Q: The target is a bacterial lipoprotein: MKKLFLLLLTAFIFIGCSSDDDTIYDFIGTWSGTYEGSDKGDFNFVVASDGKLTGTMHSTVKDENYVITGNVTDTGDLTGVIGTPSDGDFHGTLTREDKKGTGGWTNSVPTPTRAGTWTGAKNKQ

The starting minibinder is: SEERFRRLQKLTILVALVIEGVKDEEAYEKAIEMAKELAKDEEDRKYFRNSLKNILKNVKDEGIKKIIEELIKILQ

Backbone model:
Amino acid sequence: MKKLFLLLLTAFIFIGCSSDDDTIYDFIGTWSGTYEGSDKGDFNFVVASDGKLTGTMHSTVKDENYVITGNVTDTGDLTGVIGTPSDGDFHGTLTREDKKGTGGWTNSVPTPTRAGTWTGAKNKQ
Amino acid sequence: SEERFRRLQKLTILVALVIEGVKDEEAYEKAIEMAKELAKDEEDRKYFRNSLKNILKNVKDEGIKKIIEELIKILQ
């Protein structure tokens, strides 16, 4: 009983201190997932310490690779483009608590423009 | 499949170094070093060469194109 109470108290204090900060740090690292819609495949991206995002998408339908660039805010808002400078959109939300992400994409390299959704998760460090 | 995941992650890191390398000499040097390391294995050499050629088809930024072309030469 005393041990369990102390454990819960310690966990509460640690969680409180941890959640004060922030920030982009929780999103830093590598992420991967899949996308689908009028095209489909997989993607990977890296989030740097300044919130910059760089990634690649691979279409399993067309066997093509596309570059993603963008930014992630400290609240997990992801804004980005497919292509350099831009041939499409890659946007969504990263969630700190479950380390998951979801969003949408468009790609105008092909005609007609392709579009769909994506889901992903943060890779283990 | 584990090898596929490893290669896709490395491709993403290499591309990130390339894009940053347009403005940052240290990132550029790291991209070159990574390509030289990848060139040591024949299957990696082919995979990354072909993947960069595939990416190059859709890249319009001249600084990025130039670096990708340099990496492709290293991976010949």
């Amino acid at each position: 009983m005393k041990k369990l109470f102390l454990l819960l108290l310690t966990a509460f204090i640690f969680i409180g201190c941890s959640s004060d900060d922030d920030t982009i740090y929780d999103f830093i690292g590598t992420w991967s997932g899949t996308y689908e819609g009028s095209d489909k495949g997989d993607f990977n991206f890296v989030v740097a310490s300044d919130g910059k995002l760089t990634g690649t998408m691979h279409s399993t339908v067309k066997d093509e690779n596309y570059v993603i660039t963008g930014n992630v805010t400290d609240t997990g808002d992801l804004t980005g483009v497919i292509g350099t400078p831009s041939d499409g959109d890659f946007h969504g939300t990263l969630t700190r608590e479950d380390k998951k992400g979801t969003g949408g994409w468009t790609n105008s390299v092909p005609t007609p423009t392709r579009a769909g959704t994506w889901t992903g998760a943060k890779n283990k460090q | 499949s584990e090898e596929r995941f490893r290669r896709l992650q490395k491709l993403t890191i290499l591309v990130a170094l390339v894009i940053e390398g347009v403005k940052d000499e240290e990132a550029y040097e790291k991209a070159i070093e990574m390509a030289k390391e990848l060139a040591k294995d024949e299957e990696d050499r082919k995979y990354f060469r072909n993947s960069l050629k595939n990416i190059l088809k859709n890249v319009k930024d001249e600084g990025i194109k130039k670096i990708i072309e340099e990496l492709i030469k290293i991976l010949q």

A: Every structure and binding effect here is predicted from computer-modelled interfaces, not measured.

Q: How does predicted affinity change with L11Y and V15T, both in the binder's first helix?

A: Predicted affinity falls sharply. In the starting design, L11 grazes target T56, while V15 rests against target T56 and V67. The candidate has no reliable modelled placement. A bulky tyrosine may crowd the interface, or threonine's hydroxyl may suit that spot less than valine's methyl, but the two effects can't be separated.

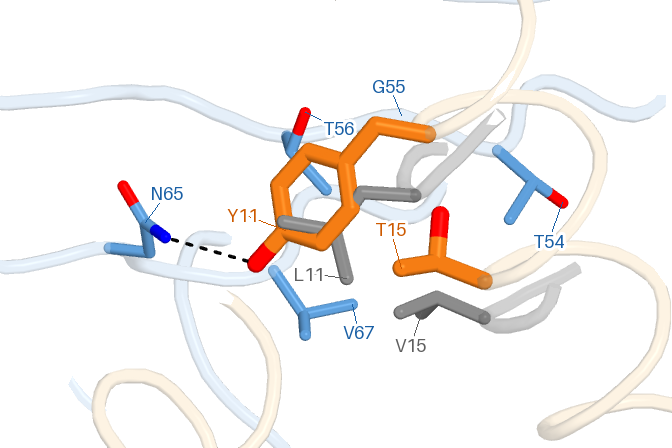
L11Y and V15T near target T54, G55, T56, N65 and V67, with old side chains gray, new ones orange and target residues blue. Only one of the repeated predictions is pictured each time, with dashes for its possible hydrogen bonds; a bond that most other predictions lack is treated as absent in the text.

Q: Does the candidate with I19M in helix 1 and K60Q in the loop after helix 3 lose affinity?

A: Yes, it loses predicted affinity. I19 brushes target T54, V67 and T69, whereas methionine leans on target T84. Q60 keeps lysine's backbone hydrogen bond to target T84 and its packing against P85, but the salt bridge to target D87 becomes a hydrogen bond. Losing that charge pair may contribute. The starting design remains the current lead.

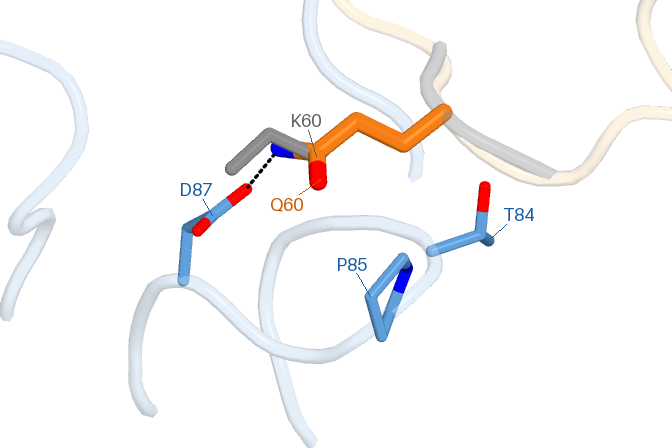
K60Q beside target T84, P85 and D87, with the old binder laid onto the new pose.

Q: If E20R in helix 1 and K60R in the loop were made, would binding suffer?

A: No, binding is predicted to improve. E20 pairs with target K52, while R20 pairs with target D50 and lies against F12. R60 retains the contacts with target T84, P85 and D87, and adds hydrogen bonds to the backbone of P85 and S86, plausibly because arginine offers several donors along with its charge. Binder K10, A16 and K30 also gain contacts with the target's hydrophobic N-terminal stretch. Neither edit can take sole credit, and both carry forward into the current lead.

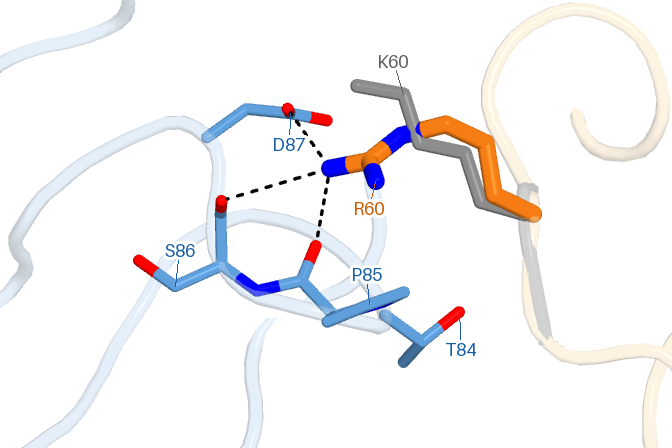
K60R beside target T84, P85, S86 and D87, with the old binder laid onto the new pose.

Q: Does the candidate with L17R in helix 1 and I55E in helix 3 outperform the current lead?

A: No, it is predicted to underperform by a wide margin. Binder L17 sits against target F12, and I55 against target N65, but the candidate has no dependable bound arrangement. Both edits put a charge where a hydrophobic side chain was packing, and either could be costly.

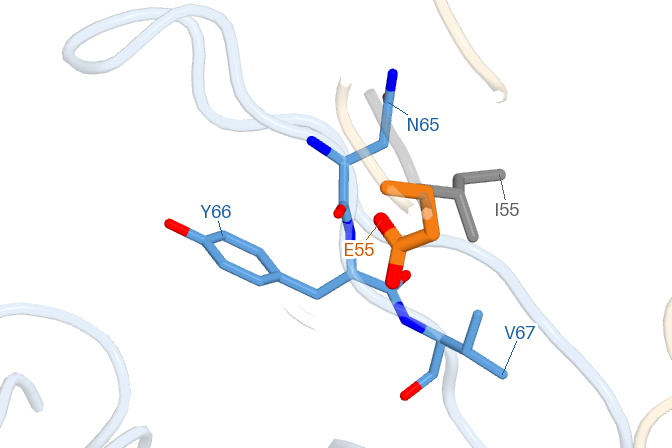
I55E near target N65, Y66 and V67, with the candidate laid onto the earlier design's pose.

Q: Describe the change in predicted affinity from R20L alone.

A: Predicted affinity drops steeply. Arginine's salt bridge with target D50 and its contact with F12 disappear, and leucine only skims target K52. Binder A16, K30 and M34 also lose contacts with the target's N-terminal stretch. Since glutamate and arginine each find a charged partner here, the position seems to suit a side chain that can form an ion pair.

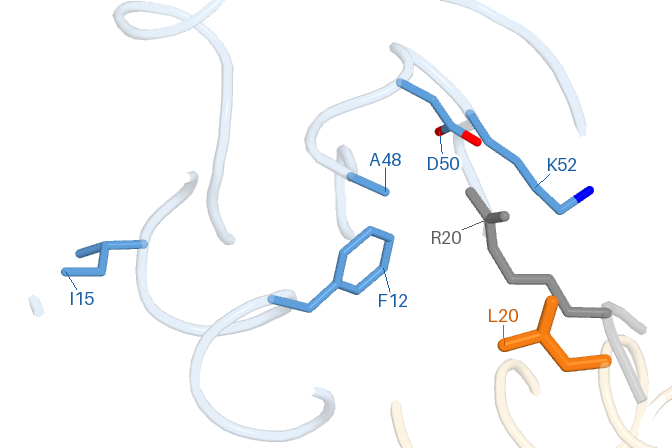
R20L with target F12, I15, A48, D50 and K52.

Q: Does pairing K10V in helix 1 with D61F in the loop cost affinity?

A: Yes, affinity is expected to decline. Binder K10 touches target F5, and D61 both rests on target T84 and bonds to it backbone to backbone. Neither replacement holds a lasting contact. Binder N58 gains target V109, but R60 loses its hold on target P85 and S86, suggesting that the phenylalanine next door may disturb the loop.

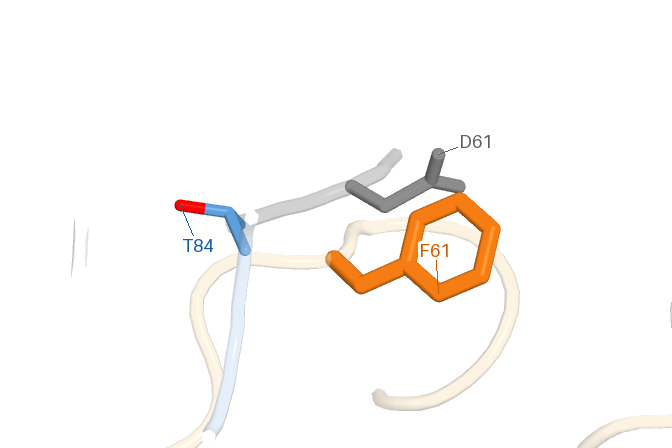
D61F beside target T84.

Q: Would binding suffer with E33Y, in helix 2?

A: No, predicted binding holds steady. Glutamate and tyrosine both lie against target L4. Binder L8 and T12 gain hydrogen bonds to target N44, and R20 reaches target I15, but these additions bring no clear benefit. The edit is not kept.

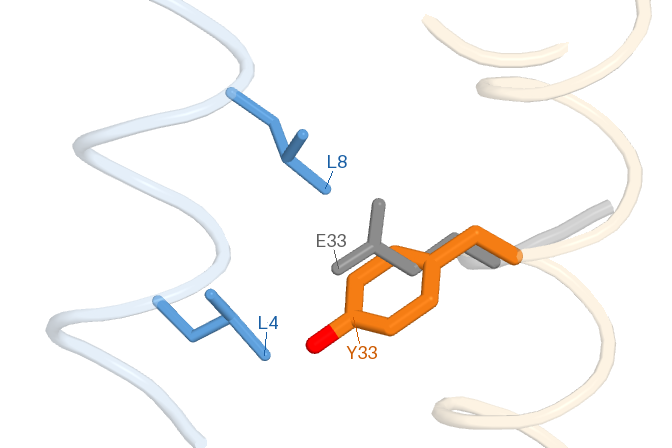
E33Y near target L4 and L8.

Q: Does L17R together with N58R, in helix 3, beat the current lead?

A: No, its modelled binding is far weaker. In the current lead, L17 meets target F12, while N58 bonds to the backbone of target N65 and leans on Y66. The candidate can't be placed with confidence. L17R is common to both candidates tried at position 17, which makes it a suspect, though neither isolates it.

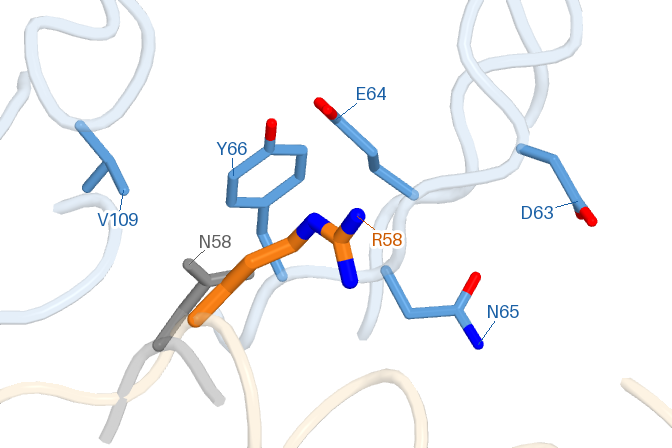
N58R among target D63, E64, N65, Y66 and V109.

Q: What happens to predicted affinity with the loop edit D61N?

A: Predicted affinity stays about level. Asparagine, similar in shape to aspartate, preserves both the packing and the backbone hydrogen bond with target T84. The negative charge therefore seems dispensable, as one would expect for a main-chain interaction. The current lead keeps D61.

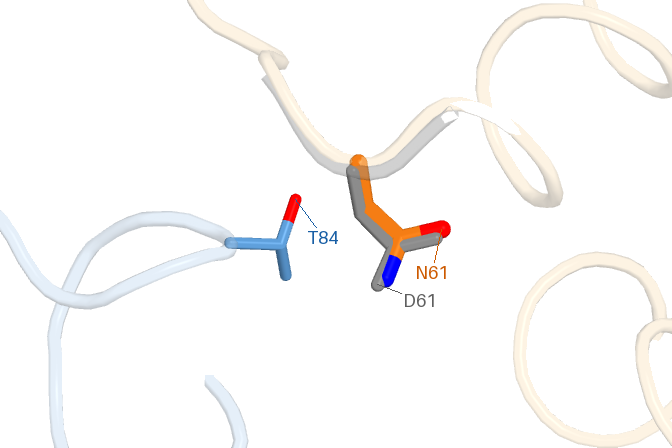
D61N beside target T84.

Q: Does the I19L candidate lose affinity?

A: Yes, computed affinity decreases. Isoleucine lightly touches target T54, V67 and T69, and leucine does the same while also brushing T84. These contacts don't explain the loss, although isoleucine's branching near the backbone may fit this part of helix 1 better.

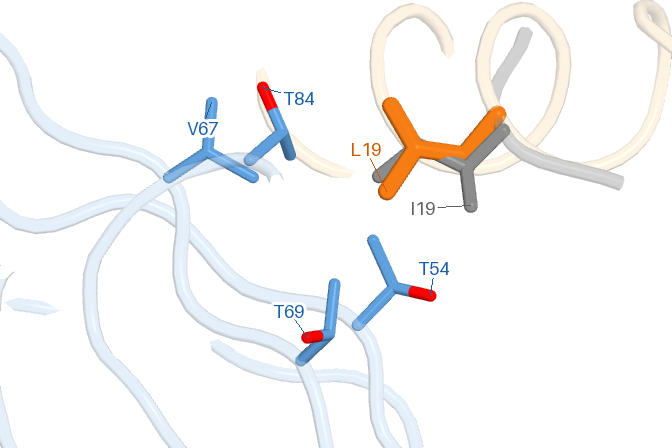
I19L with target T54, V67, T69 and T84.

Q: If N58K were made, would binding suffer?

A: No, predicted binding improves. Lysine keeps asparagine's hydrogen bond to the backbone of target N65 and its contact with Y66. It also stretches along target E64 and V109 and forms a salt bridge with E64, so reach, charge or both may help. Nearby, binder N54 gains a hydrogen bond to target E64 and I55 meets target V67, while some contacts with the target's N-terminal stretch fade. N58K joins E20R and K60R in the current lead.

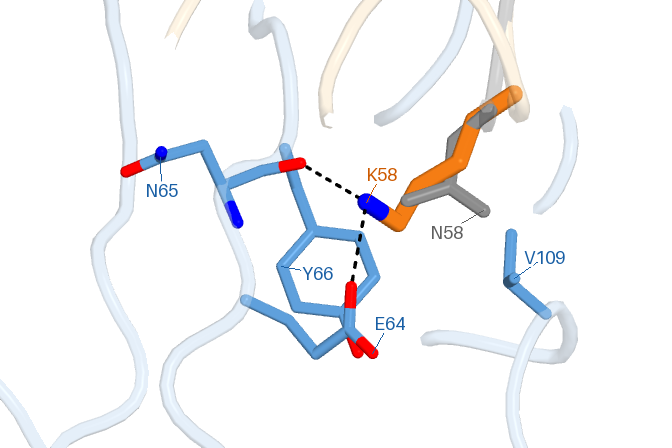
N58K among target E64, N65, Y66 and V109.

Q: Does the candidate with L11M and I19F, both in helix 1, outperform the current lead?

A: No, it falls far behind in predicted binding. M11 only grazes target T56, much as leucine does. F19 turns isoleucine's light touches into packing against target V67, T69 and T84. Binder L8 and T12 gain contacts around target N44, but T12 leaves target G55, and binder R60 and D61 lose hydrogen bonds to the backbone of target P85 and T84, respectively. The ring may gain its contacts by nudging the binder out of position.

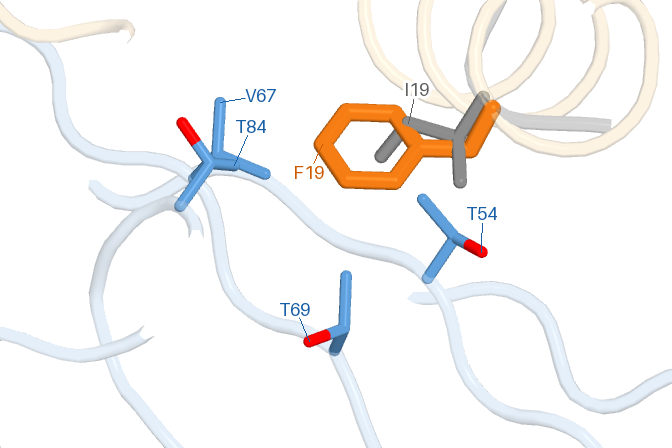
I19F with target T54, V67, T69 and T84.

Q: Describe the effect of K58Y on predicted affinity.

A: Predicted affinity holds steady. Tyrosine still lies against target E64, Y66 and V109. It trades the E64 salt bridge for a hydrogen bond and gives up the bond to target N65. Binder K57 now pairs with target E64, while N54 loses its hydrogen bond there. Packing across this patch may matter more than charge at position 58, or K57 may compensate. The current lead retains lysine.

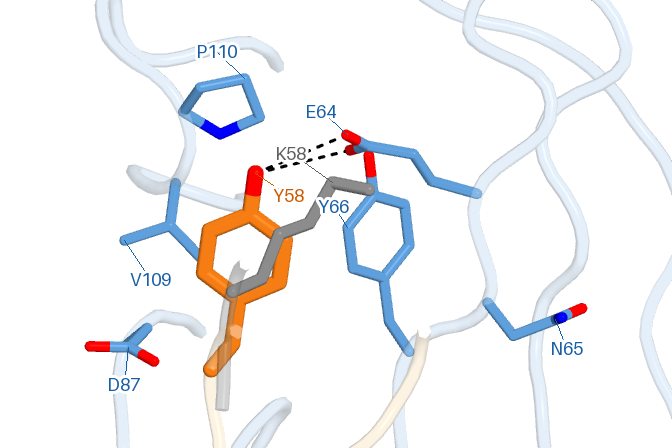
K58Y among target E64, N65, Y66, D87, V109 and P110.

Q: Does T12N, in the middle of helix 1, cost affinity?

A: Yes, the predicted loss is large. Both side chains sit against target N44, F45 and G55, but threonine's hydrogen bond to target T56 gives way to one aimed at that residue's backbone. Binder N54 gains a bond to target N65 yet stops packing against E64, and binder I55 loses target V67. Compact threonine probably fits closely against these strands, where a longer amide may also shift helix 3.

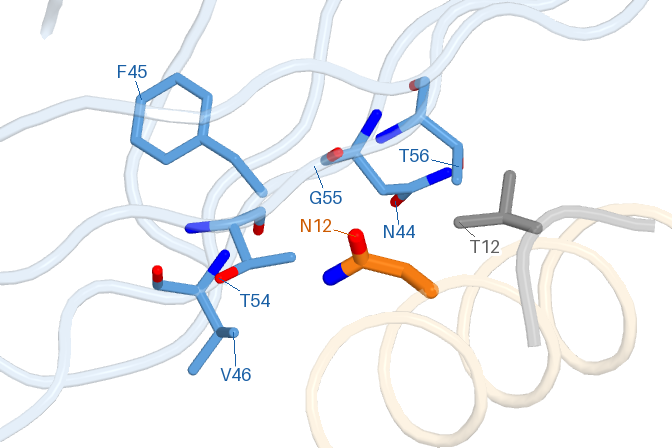
T12N with target N44, F45, V46, T54, G55 and T56.

Q: Would binding suffer with A16K in helix 1 and V59L in the loop?

A: Yes, modelled binding suffers greatly. K16 contacts target T54 as alanine does, while L59 loses valine's faint touch on target T84. Binder L8 gains packing along target D42, F43 and N44, but I13 leaves target V46 and R20 stops packing against target K52. Helix 1 may be moving to accommodate the long lysine, though V59L could share the blame.

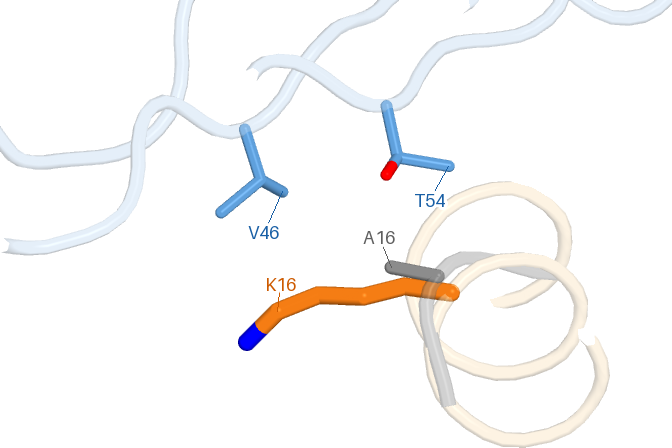
A16K near target V46 and T54.

Q: Does the candidate with R4I and I13A, both in helix 1, bind better than the current lead?

A: No, it is predicted to bind much less well. Binder R4 forms a salt bridge with target D42, and I13 rests on target V46. With both replaced, no trustworthy complex emerges. Isoleucine can't supply the charge pair and alanine has little reach, so either loss could matter.

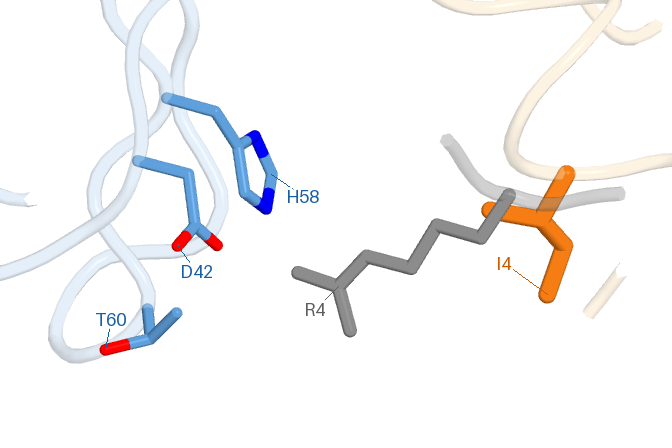
R4I near target D42, H58 and T60.

Q: How does predicted affinity respond to N54H and K58V in helix 3?

A: Predicted affinity falls a long way. Binder N54 and K58 both engage target E64 and the backbone of N65. H54 merely brushes target N65, and V58 only skims target N65, D87 and V109. Binder R60 also loses its hydrogen bond to target P85. Helix 1 picks up contacts, but they apparently can't replace this polar network.

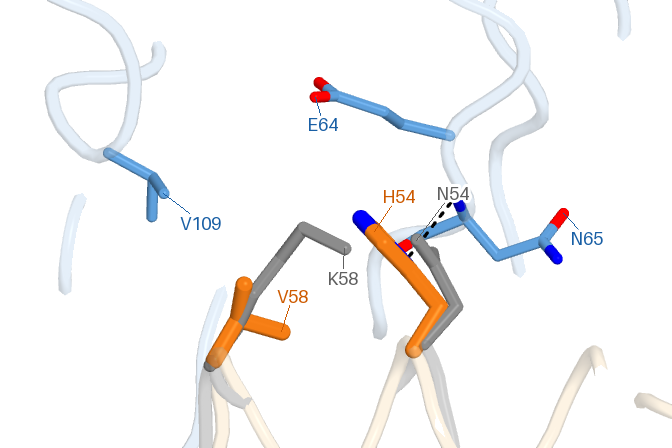
N54H and K58V near target E64, N65 and V109, with the old binder laid onto the new pose.

Q: Does the candidate with L8M and I13L, both in helix 1, lose affinity?

A: No, it gains predicted affinity. Binder L8 has only glancing contact with target N44, T56 and H58, whereas M8 settles against target D42 and hydrogen bonds through its backbone to target N44. L13 gives up isoleucine's contact with target V46 and finds no stable replacement. Flexible methionine may follow the strand surface better, but neither edit is tested alone. Both are kept.

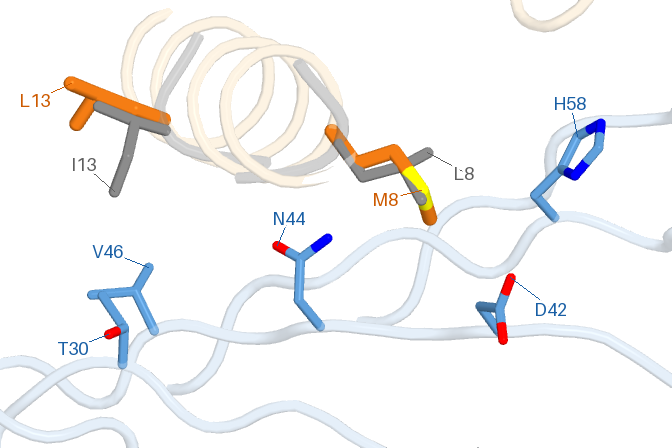
L8M and I13L with target T30, D42, N44, V46 and H58.

Q: Which design comes out best overall?

A: The one carrying L8M, I13L, E20R, N58K and K60R. Its predicted binding is far better than the starting design's, and its interface is modelled with confidence.

Its sequence is: SEERFRRMQKLTLLVALVIRGVKDEEAYEKAIEMAKELAKDEEDRKYFRNSLKNILKKVRDEGIKKIIEELIKILQ

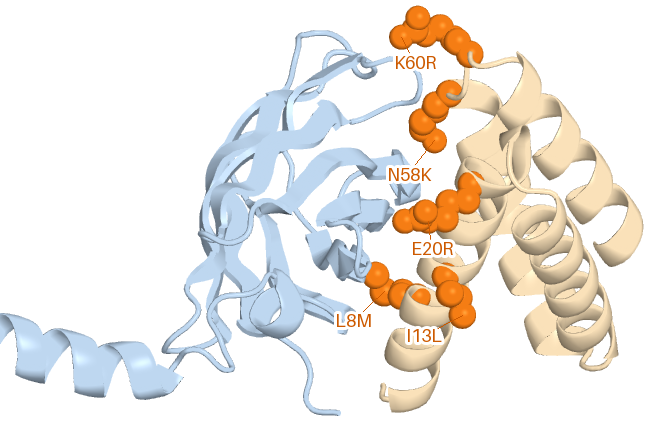
The whole final complex, with the target pale blue, the binder pale orange and side chains that differ from the start as orange spheres.

Q: What does this target want from a binder?

A: The predictions favor a helix fitted closely against the target's strands, with compact side chains at its centre. Binder T12 bonds to target N44 and T56, V15 covers target T56 and V67, and A16 meets target T54. Longer residues flank them: M8 lies against target D42, while R4 and R20 pair with target D42 and D50, respectively, although R20 also sits near the like charge of target K52. Contacts with the target's N-terminal stretch come and go, and are absent from the final interface.

On helix 3, they favor N54 bonding to target E64 and N65, hydrophobic I55 against target N65 and V67, and lysine or tyrosine at position 58 to span target E64, Y66 and V109. In the loop, R60 engages target T84 through D87, while position 61 accepts aspartate or asparagine and bonds to the backbone of target T84.

The clearest things to avoid, each predicted to weaken binding on its own, are asparagine at binder position 12 and leucine at 19 or 20. Paired edits also caution against bulk at 16, 19 or 61 and charge at 17 or 55. Extra packing is not expected to help when it comes at the cost of the loop's hydrogen bonds to the target backbone.